Fitting a nanobody to the helices of a DUF1484 protein

The site on this DUF1484 domain-containing protein from Noviherbaspirillum posed a problem of mixed chemistry. Its helices carried arginines and acidic residues close to aromatic rings, so a binder had to accommodate both charge signs alongside nonpolar surface. All structures and outcomes here were computed, so every binding effect is a prediction.

Target sequence: MEINRIKQQLARVEQSIEFAREMCERNTQKQICASLRSLNRESAQLKYSLADTRHDEAFRNYGEHLRDTGEFLMRSSERLQHKDTRSALVQLHDELFVLADYLQ

Starting nanobody: QVQLQESGGGLVQPGGSLRLSCAASGFTFKIKVMGWFRQAPGKEREFVAASNSGLGLTNYADSVKGRFTISTDNAKNTVYLQMNSLNSGDTAVYYCAAAFSFFQLDLDPEDVAYWGQGTQVTVSS

Computed backbone of the complex, before any changes:
Amino acid sequence: MEINRIKQQLARVEQSIEFAREMCERNTQKQICASLRSLNRESAQLKYSLADTRHDEAFRNYGEHLRDTGEFLMRSSERLQHKDTRSALVQLHDELFVLADYLQ
Amino acid sequence: QVQLQESGGGLVQPGGSLRLSCAASGFTFKIKVMGWFRQAPGKEREFVAASNSGLGLTNYADSVKGRFTISTDNAKNTVYLQMNSLNSGDTAVYYCAAAFSFFQLDLDPEDVAYWGQGTQVTVSS
Repeated sequence: MEINRIKQQLARVEQSIEFAREMCERNTQKQICASLRSLNRESAQLKYSLADTRHDEAFRNYGEHLRDTGEFLMRSSERLQHKDTRSALVQLHDELFVLADYLQ
Repeated sequence: QVQLQESGGGLVQPGGSLRLSCAASGFTFKIKVMGWFRQAPGKEREFVAASNSGLGLTNYADSVKGRFTISTDNAKNTVYLQMNSLNSGDTAVYYCAAAFSFFQLDLDPEDVAYWGQGTQVTVSS
């Protein structure tokens, strides 16, 4: 049950990352782009690792990392002038927090 | 406001050892992956080592495996690089790096969110 919710939320996160990365290329801060690059690669890895249920503590710790990253993206978005980029980062923040809740 | 301050560089004879330190300040608890790159004159900056302190994971460039050890002191928000059996190929400016990755420790320079100013290591016979 929990795994299906995690997979569904991960798909939403991946869509939000892709959209944010497109916006970032037009209006780039380097730290934002580095964080999106990391999230993109690691969300793909997480999807693969869900079949291997060894754990658990790593997934909970990743959830905490997702909250920290989302907080960084939210704060960074407040400094951006480009509205579409701001909205993309806010959306990603919200989706990261939902995913982090499921990984608890 | 994240700042990375390296120390511990210097001149050392071949076969010798040095320990580099990098103290992080600002929002360091939001960054789980820290590491080291180096740049020799006329070369591109290259990966040396990285760690995720929360998971106890490390990764090393092949050229330093077995000679260099990355470690952390979370109470001091500090990452270390113990460099043993140094040779002239290790002469470079060493840069502390912080990245937003969590699992991925095979870092490229584009993965790095924050850099230190660098500390010179010179191995001279």

Residues are numbered sequentially along each chain. At the start, the binder's CDR3 loop supplied most of the interface. Its Phe100 lay against target Ser35 and Phe72, its backbone from 102 to 104 hydrogen-bonded to target Glu42, and its Asp108 and Asp111 paired with target arginines. A script chose swaps in the binder, and each design was compared with the incumbent, the best so far.

The predicted binding verdict on p.Ser101Arg + p.Asp111Val was much worse. Ser101 had made a backbone hydrogen bond to target Ser38, and Asp111 had formed salt bridges with target Arg37 and Arg41. The variant could not be placed reliably. Adding a cation and removing an anion near two arginines was plausibly unfavorable.

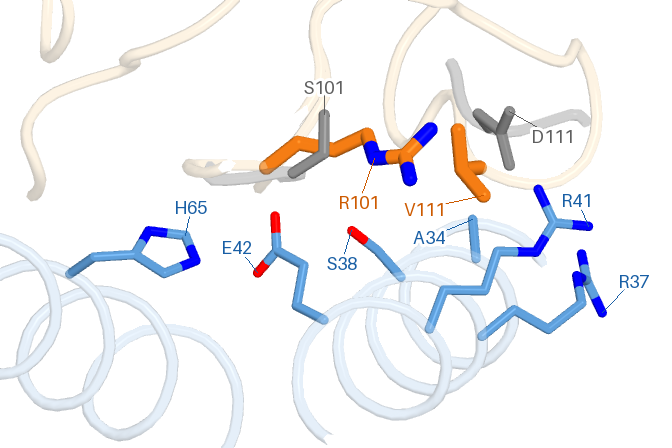
The p.Ser101Arg and p.Asp111Val swaps near target Arg37, Ser38 and Arg41, with old side chains gray, new ones orange and target residues blue. Each close-up shows one of several predicted models, with close polar atoms joined by dashes; the text follows the consensus of the predictions, so the two can differ.

Against the target, the p.Phe100Arg + p.Asp108Glu form was predicted to perform far below the incumbent. Arg100 still touched target Phe72 and hydrogen-bonded to Ser35 and Ser38, but lost the backbone bond to His65. Glu108 did not retain the salt bridge to target Arg37. The new polar bonds apparently could not offset these losses.

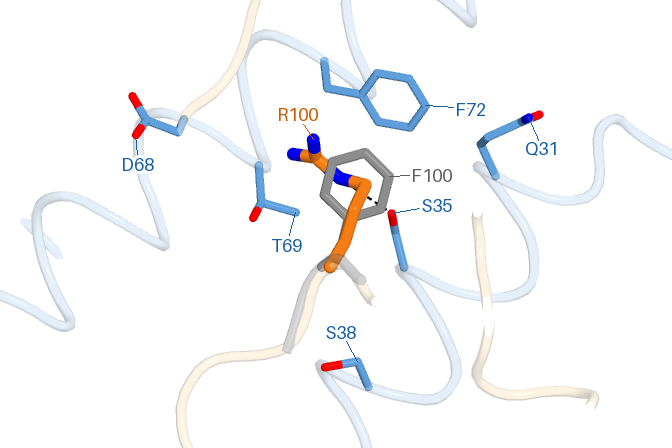
The p.Phe100Arg swap beside target Ser35, Ser38 and Phe72.

Once p.Ser101Lys + p.Asp111Glu was in the sequence, predicted affinity was lower. Lys101 lay against target Ser38, bringing its positive charge near Arg41. Glu111 bridged only to that arginine, where aspartate had engaged two. The binder's Asp108 salt bridge and Phe100 backbone bond also disappeared, suggesting a disturbance along the loop.

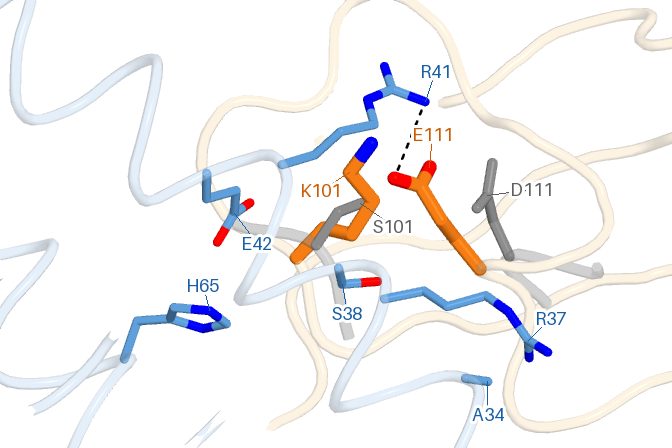
The p.Ser101Lys and p.Asp111Glu swaps near target Arg37, Ser38 and Arg41.

With p.Asp108Glu + p.Tyr114Trp, the modelled hold was tighter, and this design became the incumbent. Glu108 kept the salt bridge to target Arg37 this time, and Trp114 rested on target Gln31 as tyrosine had. The binder's Thr28, in CDR1, gained a hydrogen bond to target Arg75. The larger ring may have covered more surface, but neither swap could be credited alone.

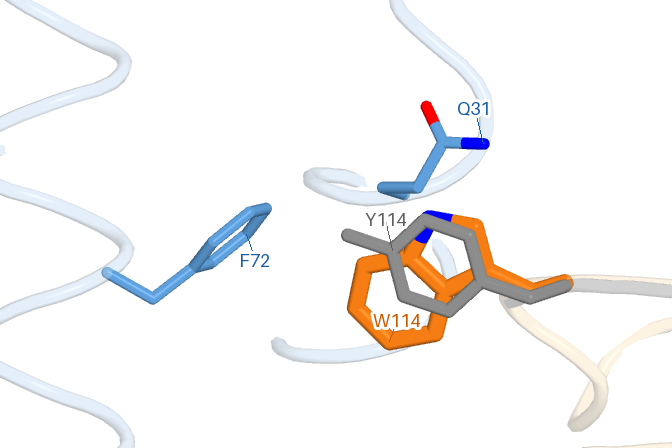
The p.Tyr114Trp swap beside target Gln31 and Phe72.

For p.Ser101Gly + p.Ala113Tyr, the computed verdict was worse binding. Glycine kept the backbone bond to target Ser38 but lacked the hydroxyl for the second bond that serine made in the incumbent. Tyr113 stayed on target Gln31 and reached Phe72. Despite some gains elsewhere, the binder's Trp114 left target Gln31 and its Thr28 and Phe100 lost hydrogen bonds, perhaps because the added ring displaced its neighbors.

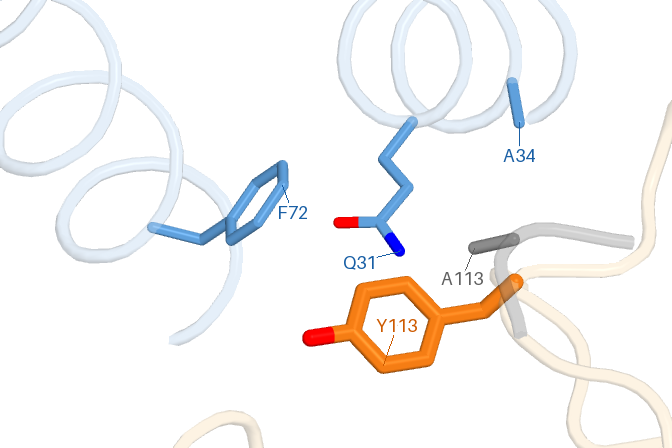
The p.Ala113Tyr swap near target Gln31, Ala34 and Phe72.

The p.Phe103Leu + p.Asp106Thr form was expected to perform worse than the incumbent. Leu103 preserved the contacts with target Glu42 and Tyr62 and added Gln45, whereas neutral Thr106 gave up aspartate's salt bridge to target Arg41. The binder's Gln104 also came away from target Glu42, and its Glu108 from Arg37. New bonds from CDR1 and CDR2 seemingly did not compensate.

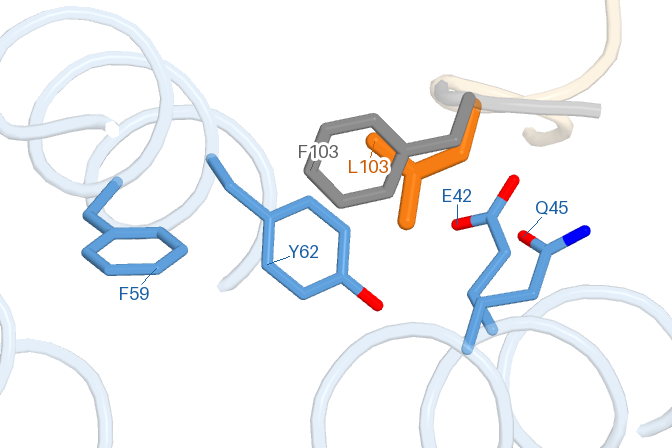
The p.Phe103Leu swap among target Glu42, Gln45 and Tyr62.

With p.Ser101Ile + p.Asp111Trp in place, predicted affinity was far lower. No dependable arrangement of the complex emerged. The swaps removed serine's hydroxyl beside target Ser38 and aspartate's charge beside target Arg37 and Arg41. Bulk at either position might have interfered, and the lost salt bridges were another likely cost.

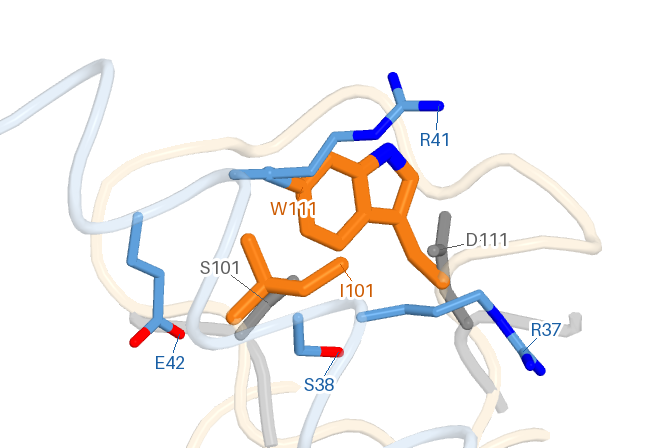
The p.Ser101Ile and p.Asp111Trp swaps near target Arg37, Ser38 and Arg41.

The change p.Ser101Leu + p.Gln104Val tightened the predicted hold, and both swaps were carried forward. Leu101 traded hydrogen bonds to target Ser38 for packing against Ser38 and Glu42. Val104 lost glutamine's bond to target Gln45, kept the backbone bond to Glu42 and lay against Arg41, which also gained a backbone bond from the binder's Asp106. Charged side chains have nonpolar stems, and covering these probably helped. Position 101 could evidently accept a larger residue.

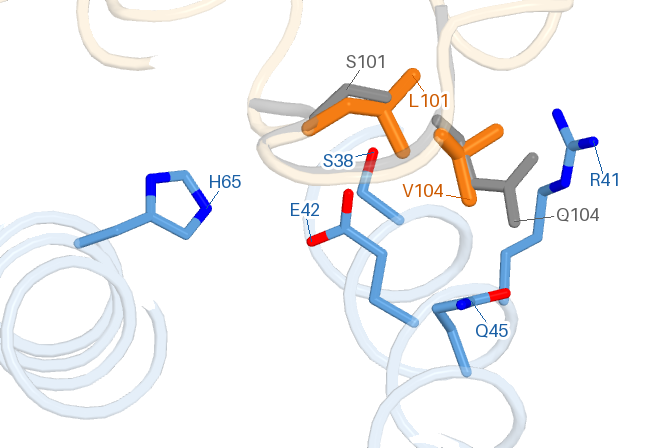
The p.Ser101Leu and p.Gln104Val swaps along target Ser38, Arg41, Glu42 and Gln45.

The modelled binding verdict on p.Leu57Ser was about level, so the incumbent stayed. Neither leucine nor serine at this CDR2 position made a lasting contact with the target, consistent with a side chain outside the interface.

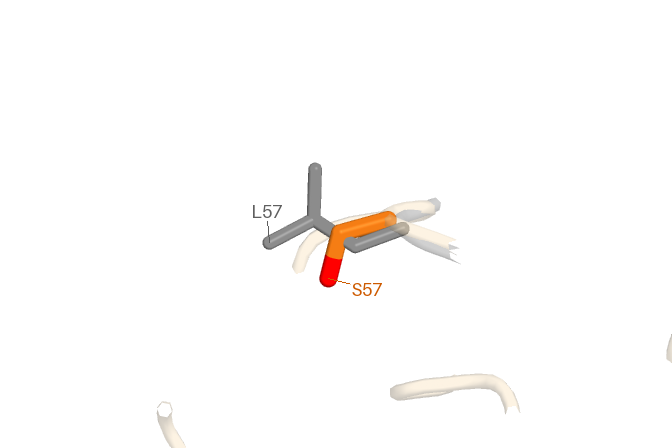
The p.Leu57Ser swap, with no target residue near enough to be drawn.

In the predictions, p.Phe103Tyr + p.Asp106Ser performed far worse than the incumbent. Tyr103 reproduced phenylalanine's contacts with target Glu42, Gln45 and Tyr62. Ser106 replaced the salt bridge to target Arg41 with a neutral hydrogen bond, and the binder's Phe100 moved its backbone bond from target His65 to Ser38. The missing charge may have mattered, as may the cost of burying a tyrosine hydroxyl.

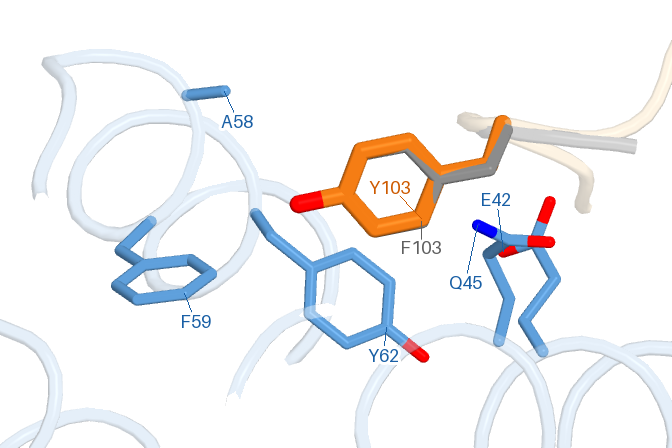
The p.Phe103Tyr swap among target Glu42, Gln45 and Tyr62.

Once p.Val104Asp + p.Trp114Tyr was introduced, expected affinity fell. Asp104 gained a salt bridge to target Arg41 and a hydrogen bond to Gln45, but the binder's Asp106 lost its own bridge to that arginine. The two acids may simply have competed for one partner. The restored Tyr114 still touched target Gln31, while the binder's Phe29 left target Asp68.

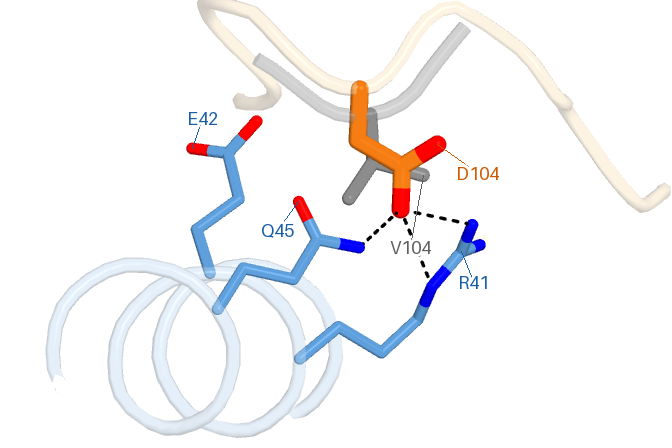
The p.Val104Asp swap beside target Arg41, Glu42 and Gln45.

The effect of p.Ala99Gly was a tighter predicted hold, making it the new incumbent. Neither residue had a steady target contact, though the binder's Lys32 now rested on target His65. The contacts explained little. Removing a methyl group just before Phe100 may have let CDR3 settle more comfortably.

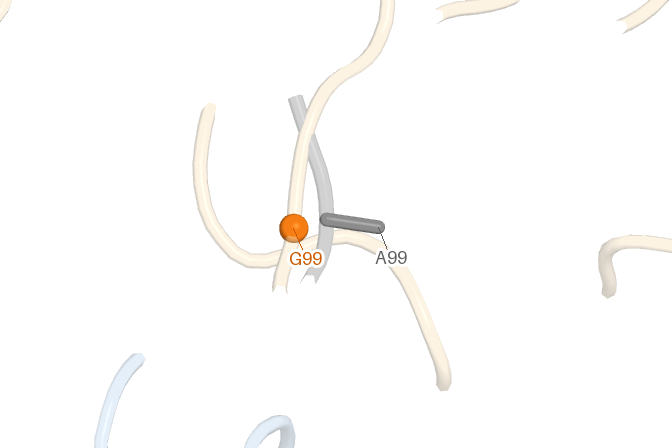
The p.Ala99Gly swap, with no target residue within drawing range.

For p.Phe100Trp + p.Glu108Ser, the predicted verdict was much worse binding. Trp100 retained phenylalanine's contacts with target Ser35, His65, Thr69 and Phe72 and added Asp68. Ser108 offered target Arg37 only a hydrogen bond in place of a salt bridge. The binder's Lys32 and Val104 lost packing on target His65 and Arg41, respectively, so an oversized ring, the lost charge or both could have been responsible.

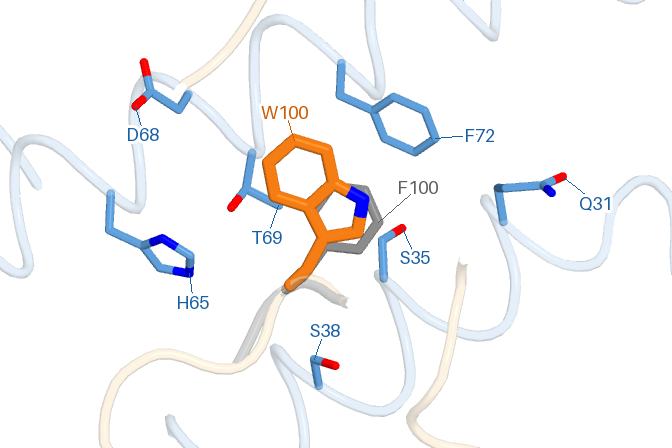
The p.Phe100Trp swap near target Ser35, Asp68, Thr69 and Phe72.

The p.Phe29Ser + p.Phe103Leu form was modelled as binding less well than the incumbent. Ser29 lost the ring's contact with target Asp68, which paired with the binder's Lys30 instead, and the binder's Lys32 left target His65. Leu103 kept its predecessor's partners and added packing on target Glu42. Both designs with Leu103 had now fallen short, though each carried a second swap that removed a contact.

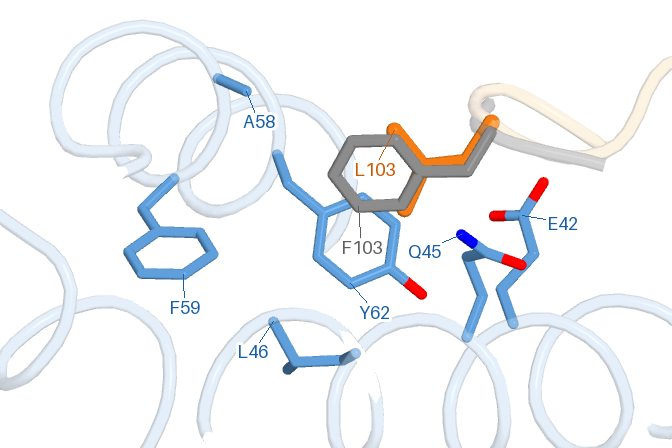
The p.Phe103Leu swap near target Glu42, Gln45, Leu46 and Tyr62.

With p.Thr28Arg + p.Lys32Asp in the sequence, predicted affinity was essentially unchanged, and neither was kept. Thr28 had only grazed target Arg75, and Arg28 lay against it despite their like charges. Asp32 exchanged lysine's packing on target His65 for a hydrogen bond. Either this part of CDR1 was tolerant or the effects cancelled.

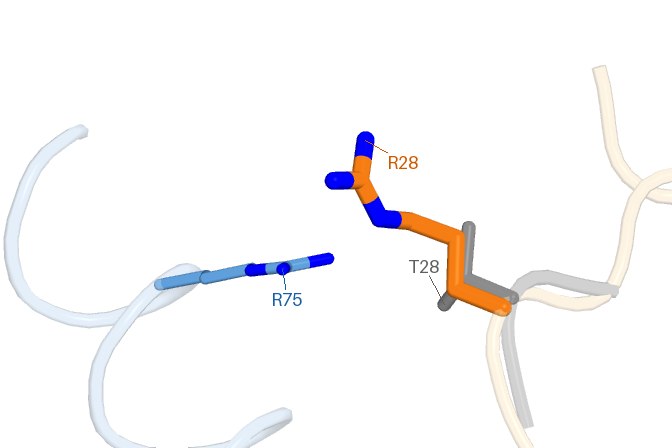
The p.Thr28Arg swap beside target Arg75.

The change p.Phe100Leu + p.Phe102Leu left the computed hold far looser. The variant had no trustworthy bound position. Phe100 had covered target Ser35, Thr69 and Phe72, and Phe102 had covered target Asn61, Tyr62 and His65. Leucine is nonpolar too, but it probably could not replace two broad, flat rings at once.

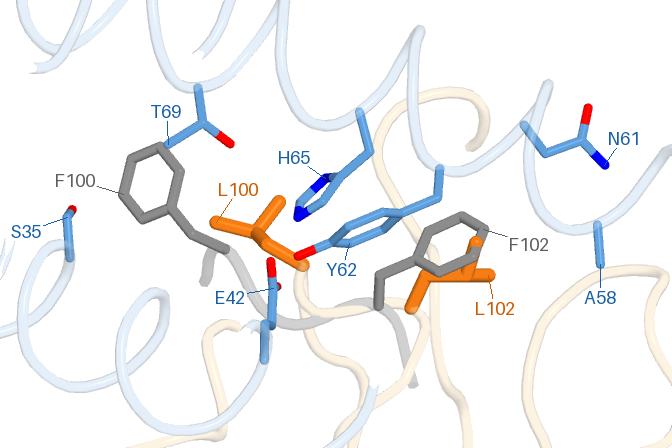
The p.Phe100Leu and p.Phe102Leu swaps near target Ser35, Tyr62, His65 and Thr69.

The binding verdict predicted for p.Phe100Asp + p.Asp111Pro was much worse. Again the placement was too uncertain to show new contacts. Aspartate put a charge where a ring had met target Thr69 and Phe72, while proline removed the salt bridges to target Arg37 and Arg41 and constrained the backbone. Either could have undone the fit.

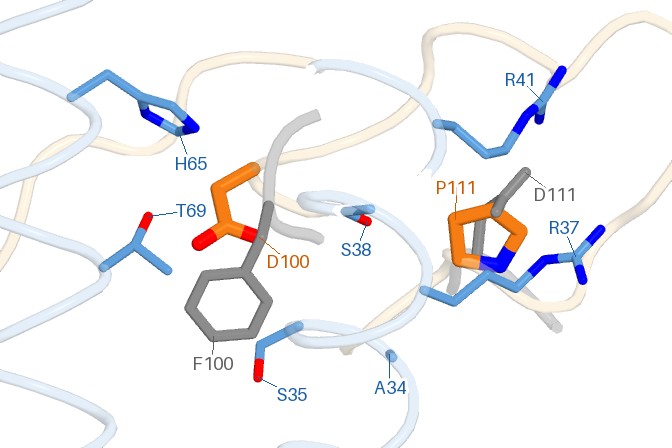
The p.Phe100Asp and p.Asp111Pro swaps near target Ser35, Arg37, Arg41 and Thr69, with the variant laid onto the earlier design's pose.

Against the target, p.Lys32His + p.Phe100Leu was predicted to fall below the incumbent. His32 lay on target His65 as lysine had. Leu100 still reached target Thr69 and Phe72 but lost Ser35 and the backbone bond to His65, while the binder's Trp114 gained contact with target Phe72. Leucine seemed to fill phenylalanine's place only partly.

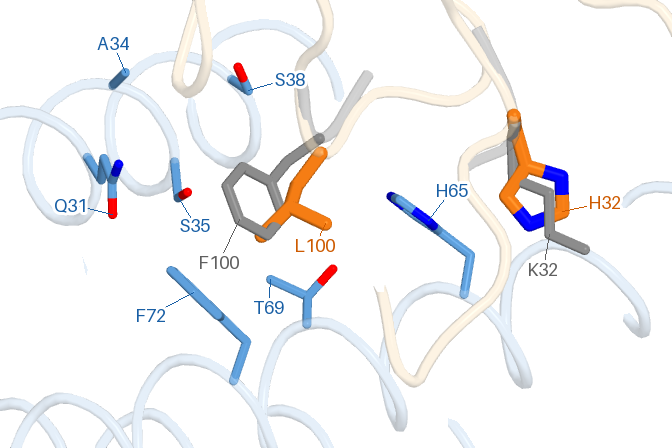
The p.Lys32His and p.Phe100Leu swaps near target His65, Thr69 and Phe72.

Once p.Phe102Leu + p.Glu110Ile was present, expected affinity was far lower. Leu102 kept the backbone bond to target Glu42 and the packing on Tyr62 and His65, but no longer reached Asn61. Ile110 touched target Arg37 as glutamate had, without the complementary charge. The binder's Leu55 and Phe100 also lost target Ala58 and Thr69, respectively, suggesting a poorer fit beyond the swapped positions.

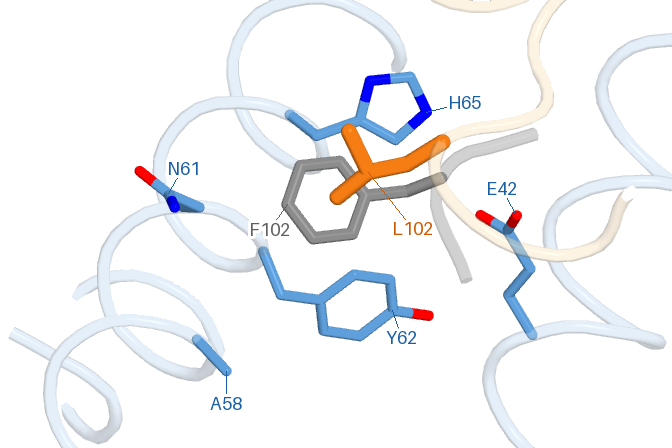
The p.Phe102Leu swap among target Asn61, Tyr62 and His65.

The best design overall carried p.Ala99Gly + p.Ser101Leu + p.Gln104Val + p.Asp108Glu + p.Tyr114Trp. It was predicted to bind far better than the starting nanobody, with a confidently modelled interface.

Final sequence: QVQLQESGGGLVQPGGSLRLSCAASGFTFKIKVMGWFRQAPGKEREFVAASNSGLGLTNYADSVKGRFTISTDNAKNTVYLQMNSLNSGDTAVYYCAAGFLFFVLDLEPEDVAWWGQGTQVTVSS

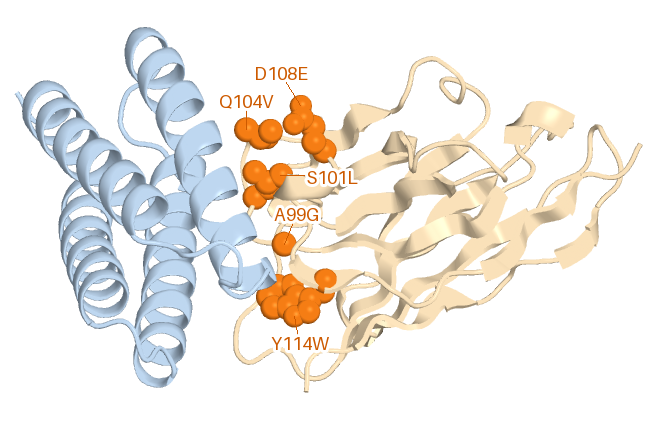
The whole final complex, with the target pale blue, the binder pale orange and the side chains that differ from the start shown as orange spheres.

For this target, the predictions favored a CDR3 with a nonpolar stretch followed by an acidic one. They favored phenylalanine at binder position 100 against target Ser35, Thr69 and Phe72, at 102 against Asn61, Tyr62 and His65, and at 103 against Gln45 and Tyr62. Leu101 and Val104 covered target Ser38, Arg41 and Glu42, while the backbone from 102 to 104 bonded to Glu42. The binder's Asp106, Glu108 and Asp111 supplied salt bridges to target Arg37 and Arg41, and its Trp114 rested on target Gln31. Glycine was preferred to alanine at 99, the only gain traced to a single swap.

The predictions disfavored replacing those three phenylalanines, removing the loop's negative charges, putting a cation at 101 or adding an acid at 104. Those cautions came from paired swaps, so each position's share remained uncertain. An extra contact was often accompanied by losses elsewhere, and the favored designs added packing while preserving the salt bridges to the target's arginines.